# Antibody Fv variants against a glutaredoxin-like protein

The target is a glutaredoxin-like protein: MLTLLPRLLHQTKNHHFLRRCCSQRPLPVLTLFTKDPCPLCDEAKEVLEPYKHKFVLQEVDISLPENSVWHDRYKYDIPVFHLNGQFLMMHRVNTNILEKGLAKAERQTTQ

The starting Fv, numbered sequentially along each chain (H: heavy, L: light, target residues unprefixed), is: VH: QVQLVQSGAEVKKPGASVKVSCKAFGYPSRIPLVHWVRQAPGQGLEWVGWILSYDLLVNYAQKFQGRVTMTRDTSISTAYMELSRLRSDDTAVYYCARSVGRILGFAIWGQGTMVTVSS VL: DIQMTQSPSSVSASVGDRVTIACRASESINKDLNWYQQRPGKAPQLLIYAASRLQSGVPSRFSGSGSGTDFTLTINSLQPEDFATYYCQQEYDLPFTFGGGTKLEIK

All structures and effects on binding described here come from computational prediction, and none has been measured at the bench.

1. H:p.Tyr54Val, in CDR-H2, is computed to be unfavorable. In the starting design, the tyrosine lies against Arg73 and Tyr74 in a target helix and hydrogen-bonds to the Arg73 backbone. The mutant cannot be placed reliably on the target, so its contacts are unknown, but valine probably lacks the reach to replace the ring and has no hydroxyl to offer.

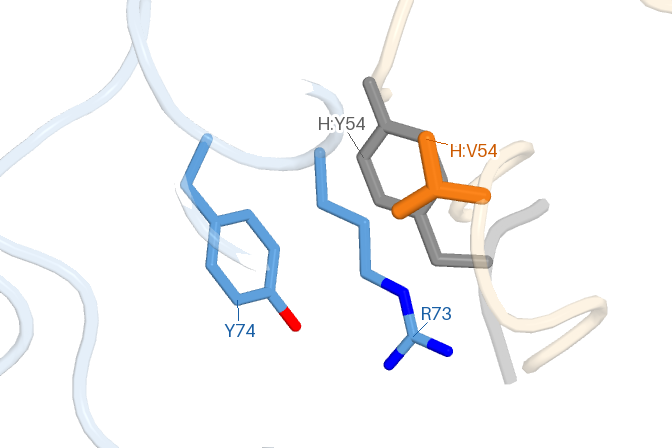
H:p.Tyr54Val beside Arg73 and Tyr74, with the old side chain in gray, the new one in orange and target residues in blue. The close-ups each come from a single predicted structure, whose polar contacts are dashed; some don't hold up in repeat predictions, and the text doesn't count them.

2. L:p.Tyr92Phe, in CDR-L3, leaves predicted affinity about the same. Both residues rest against Asn96 and hydrogen-bond to Asn94 and Asn96 through their own backbone, which suggests that the hydroxyl is dispensable. The starting design remains the running best.

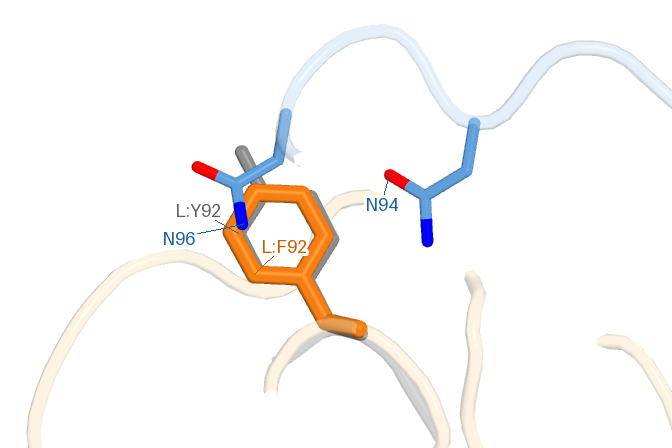
L:p.Tyr92Phe with target residues Asn94 and Asn96.

3. With H:p.Arg102Pro, in CDR-H3, the Fv is predicted to bind more tightly, and this mutant becomes the running best. Arginine contacts Leu40, Asp77 and His91 and hydrogen-bonds to the Ile78 backbone, whereas proline keeps only the Leu40 contact. The contacts alone do not explain the gain. Proline may stiffen the loop usefully, or spare it the cost of partly burying a charge beside a leucine.

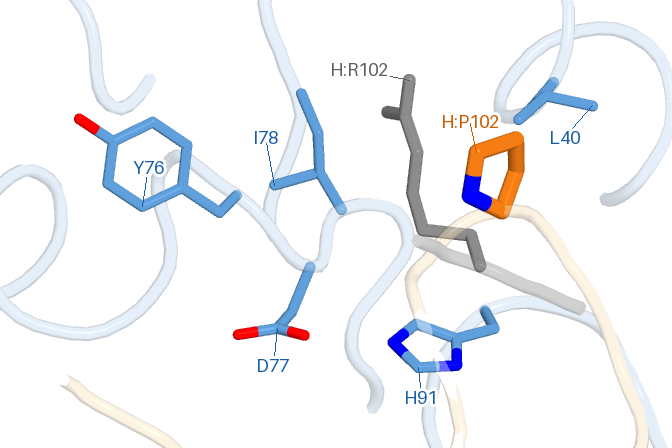
H:p.Arg102Pro among target residues Leu40, Tyr76, Asp77, Ile78 and His91.

4. Predicted affinity is much lower for H:p.Tyr54Asn. No trustworthy arrangement of the complex emerges, so we cannot see what replaces the tyrosine's contacts with Arg73 and Tyr74. Asparagine can form hydrogen bonds, but it is presumably too short and polar to cover this stretch of helix.

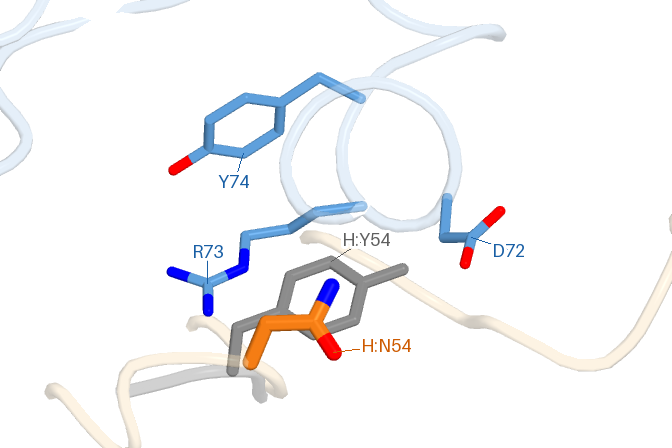
H:p.Tyr54Asn near target residues Asp72, Arg73 and Tyr74.

5. L:p.Glu91Asp, in CDR-L3, is computed to be roughly neutral and is not kept. The glutamate uses its backbone to hydrogen-bond to Arg92 and Asn94. Aspartate retains the bond to Asn94 but engages Arg92 through a salt bridge, apparently an even trade.

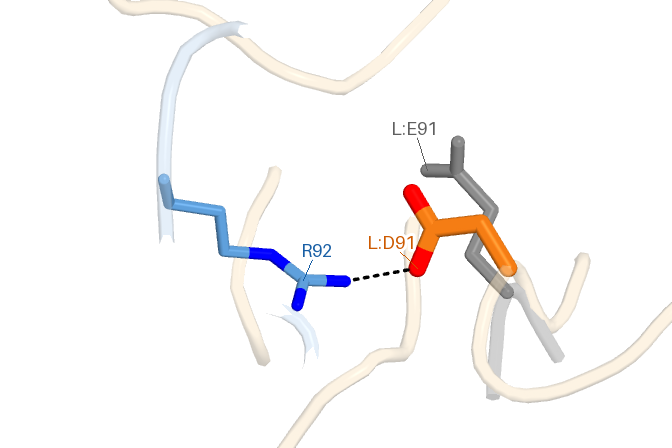
L:p.Glu91Asp next to the target's Arg92.

6. H:p.Ser99Arg, in CDR-H3, is computed to be favorable and joins H:Pro102 in the running best. Serine hydrogen-bonds to His91. Arginine does so too, while also lying against that residue and reaching the Met90 backbone with another hydrogen bond. Its positive charge comes close to the target's Arg92, but the added contacts seem to outweigh any repulsion.

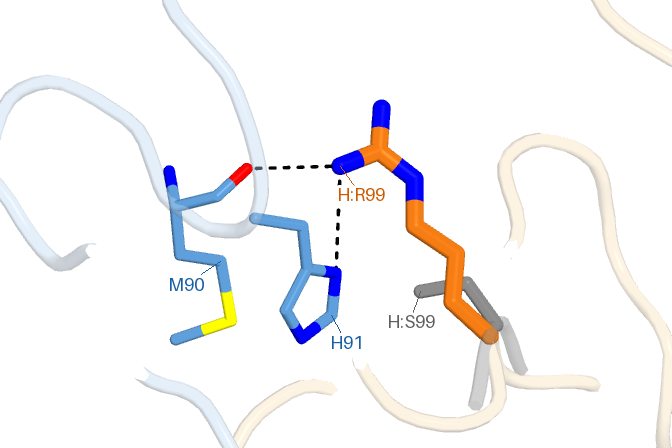
H:p.Ser99Arg with target residues Met90 and His91.

7. The L:p.Tyr92Leu mutant is predicted to bind far more weakly. Tyrosine packs against Asn96 and makes backbone hydrogen bonds to Asn94 and Asn96, but the leucine complex is too uncertain for a comparison of contacts. Since phenylalanine is tolerated, a flat ring may suit the planar amide of Asn96 better than a branched aliphatic group does.

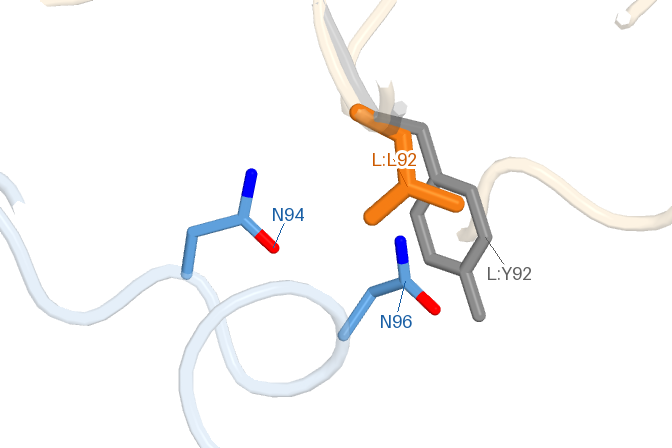
L:p.Tyr92Leu superimposed on the earlier design's pose, beside Asn94 and Asn96.

8. H:p.Leu104Ser, in CDR-H3, is computed to be strongly unfavorable. The leucine leans on Arg92, which also forms a salt bridge with L:Asp32 in the starting complex. The mutant has no dependable binding geometry. A plausible reading is that the long arginine side chain benefits from a nonpolar neighbor, a role that small, polar serine cannot fill.

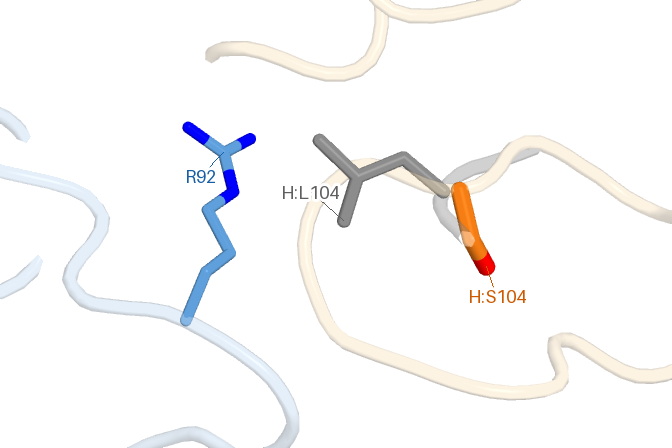
H:p.Leu104Ser overlaid on the earlier design's pose, with the target's Arg92.

9. For H:p.Tyr54Ala, predicted affinity is far lower. In the model of the current running best, the tyrosine simply packs against Arg73. Alanine also touches that residue, and H:Pro32 gains a contact with Asp77. These contacts do not account for so large a drop, although a methyl group would be expected to bury much less surface than a ring.

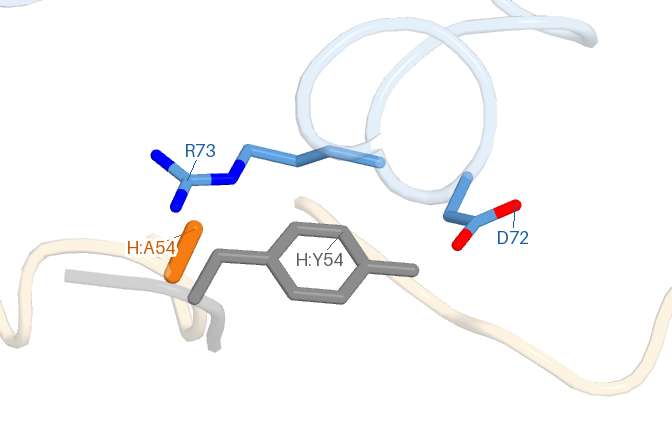
H:p.Tyr54Ala beside target residues Asp72 and Arg73.

10. Predicted affinity is higher with H:p.Gly101Pro, in CDR-H3, and the mutation is carried forward with H:Arg99 and H:Pro102. The glycine's backbone hydrogen bond to His91 gives way to packing by the proline ring, and H:Arg99 also loses its hydrogen bond to His91. The new packing, together with the rigidity of consecutive prolines, may more than repay those losses.

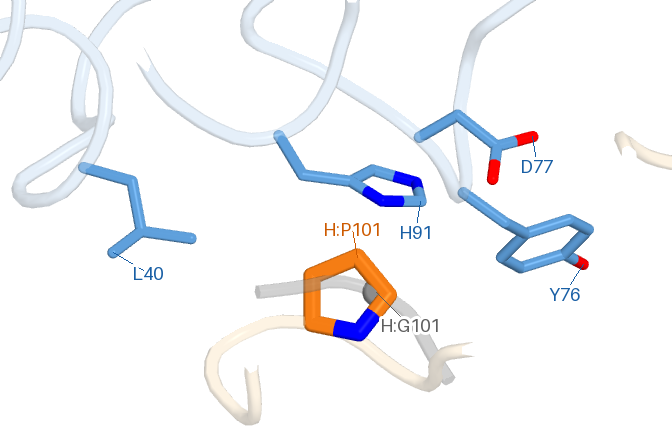
H:p.Gly101Pro among target residues Leu40, Tyr76, Asp77 and His91.

11. The L:p.Tyr92Trp mutant is predicted to bind about as tightly as the running best, so tyrosine stays. Tryptophan preserves the packing against Asn96 and the backbone hydrogen bonds to Asn94 and Asn96. The site appears to have room for a larger aromatic group without profiting from it.

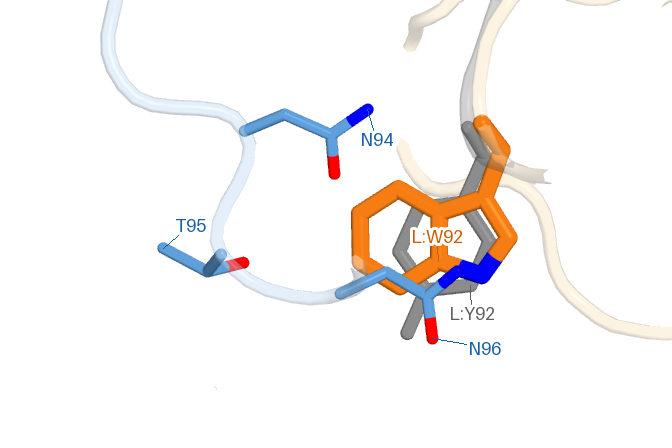
L:p.Tyr92Trp alongside target residues Asn94, Thr95 and Asn96.

12. H:p.Tyr54Arg is computed to be highly unfavorable. Arginine still touches Arg73, but the hydrogen bond to that residue's backbone and the contact with Tyr74 are gone. Length alone seems a poor substitute for the ring, and placing a positive charge beside Arg73 may add to the cost.

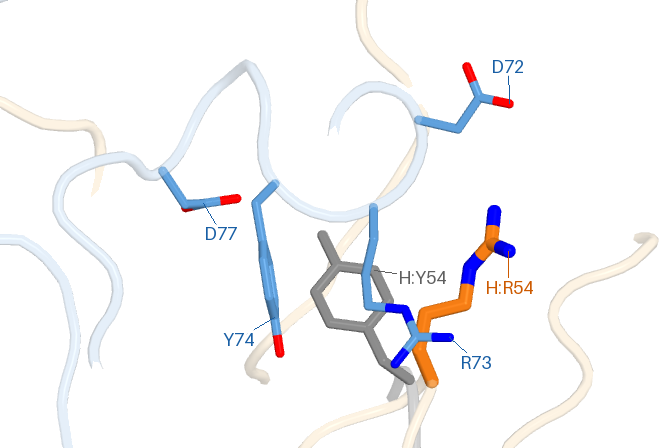
H:p.Tyr54Arg with target residues Asp72, Arg73, Tyr74 and Asp77.

13. With H:p.Tyr54Gly, the Fv is predicted to bind much more weakly. Glycine makes no persistent contact where tyrosine holds Arg73 and Tyr74. The neighboring H:Asp55 also loses its salt bridge to Arg73, and L:Asp93 its hydrogen bond to Asn96. New hydrogen bonds link H:Ser29 to Lys75, H:Arg99 to His91 and L:Tyr92 to Asn96, but evidently do not compensate. Such scattered changes suggest that the interface shifts once the side chain is removed.

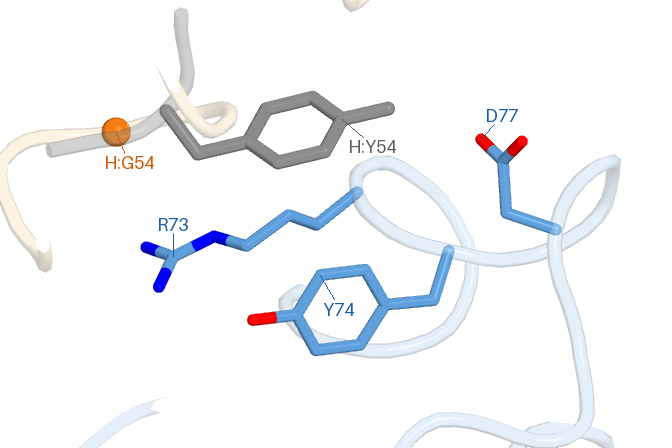
H:p.Tyr54Gly near target residues Arg73, Tyr74 and Asp77.

14. L:p.Tyr92Leu, now on the background containing H:Pro101, gives lower predicted affinity, though the drop is smaller than in mutant 7. This time the contacts can be read: leucine still meets Asn96 and keeps the backbone hydrogen bond to Asn94, but loses the one to Asn96. An aromatic side chain may therefore help position the CDR-L3 backbone for that bond.

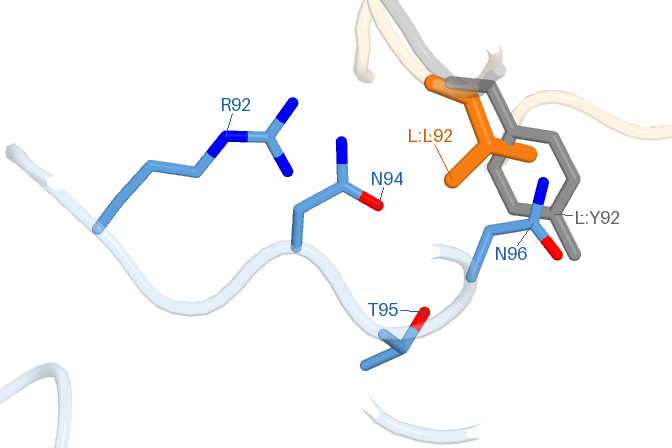
L:p.Tyr92Leu with target residues Arg92, Asn94, Thr95 and Asn96.

15. H:p.Tyr54Gln is computed to be very unfavorable. Glutamine finds no lasting partner on the target, giving up the tyrosine's packing against Arg73 and Tyr74 and its bond to the Arg73 backbone. Elsewhere, H:Arg30 meets Asp72, while H:Ser29 and H:Arg99 gain hydrogen bonds to Lys75 and His91, respectively. These additions appear unable to make up for the missing tyrosine.

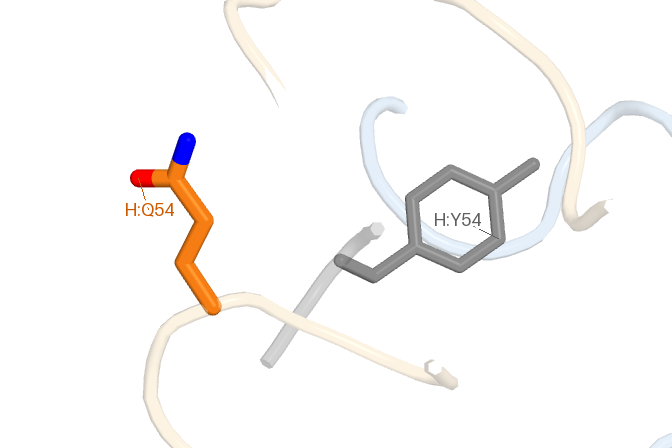
H:p.Tyr54Gln with the previous binder superimposed on the new pose, and no target residue near enough to be drawn.

The best design overall is mutant 10, which carries H:p.Ser99Arg/H:p.Gly101Pro/H:p.Arg102Pro and is predicted to bind far more tightly than the starting Fv, through a confidently modelled interface.

Its sequence is: VH: QVQLVQSGAEVKKPGASVKVSCKAFGYPSRIPLVHWVRQAPGQGLEWVGWILSYDLLVNYAQKFQGRVTMTRDTSISTAYMELSRLRSDDTAVYYCARRVPPILGFAIWGQGTMVTVSS VL: DIQMTQSPSSVSASVGDRVTIACRASESINKDLNWYQQRPGKAPQLLIYAASRLQSGVPSRFSGSGSGTDFTLTINSLQPEDFATYYCQQEYDLPFTFGGGTKLEIK

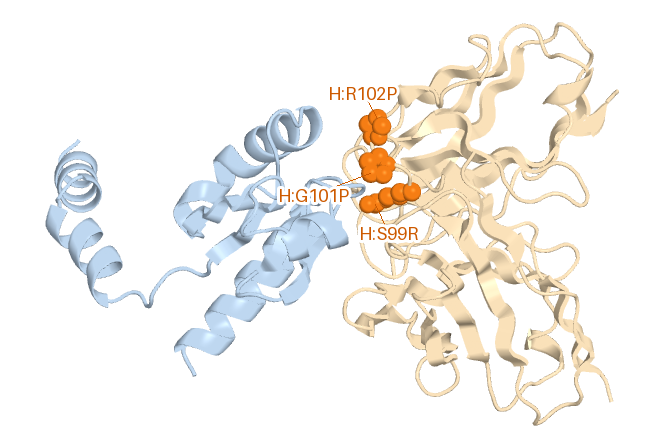
The whole final complex, with the target in pale blue, the binder in pale orange and the side chains of H:p.Ser99Arg/H:p.Gly101Pro/H:p.Arg102Pro as orange spheres.

Against this target, the predictions favor a CDR-H3 with arginine at H:99 to reach the Met90 backbone, and prolines at H:101 and H:102 to pack against His91 and Leu40. Each proline is favored despite a loss of hydrogen bonding, so fit and loop rigidity probably matter more at those positions. The predictions also favor tyrosine at H:54 against Arg73 and Tyr74, a nonpolar leucine at H:104 against Arg92, and an aromatic residue at L:92 against Asn96, where tyrosine, phenylalanine and tryptophan serve about equally. Either glutamate or aspartate suits L:91.

In the final model, H:Trp50, H:Leu52 and H:Leu57 cover Phe87 and H:Leu33 contacts Met90, while H:Asp55, L:Asp32 and L:Asp93 pair with Arg73, Arg92 and Lys100, respectively. This points to hydrophobic groups over the target's strand residues and acidic groups opposite its basic ones, although no mutant tests these positions. The changes the predictions argue against are serine at H:104, leucine at L:92 and, most consistently, a small, aliphatic, amide or basic residue in place of H:Tyr54.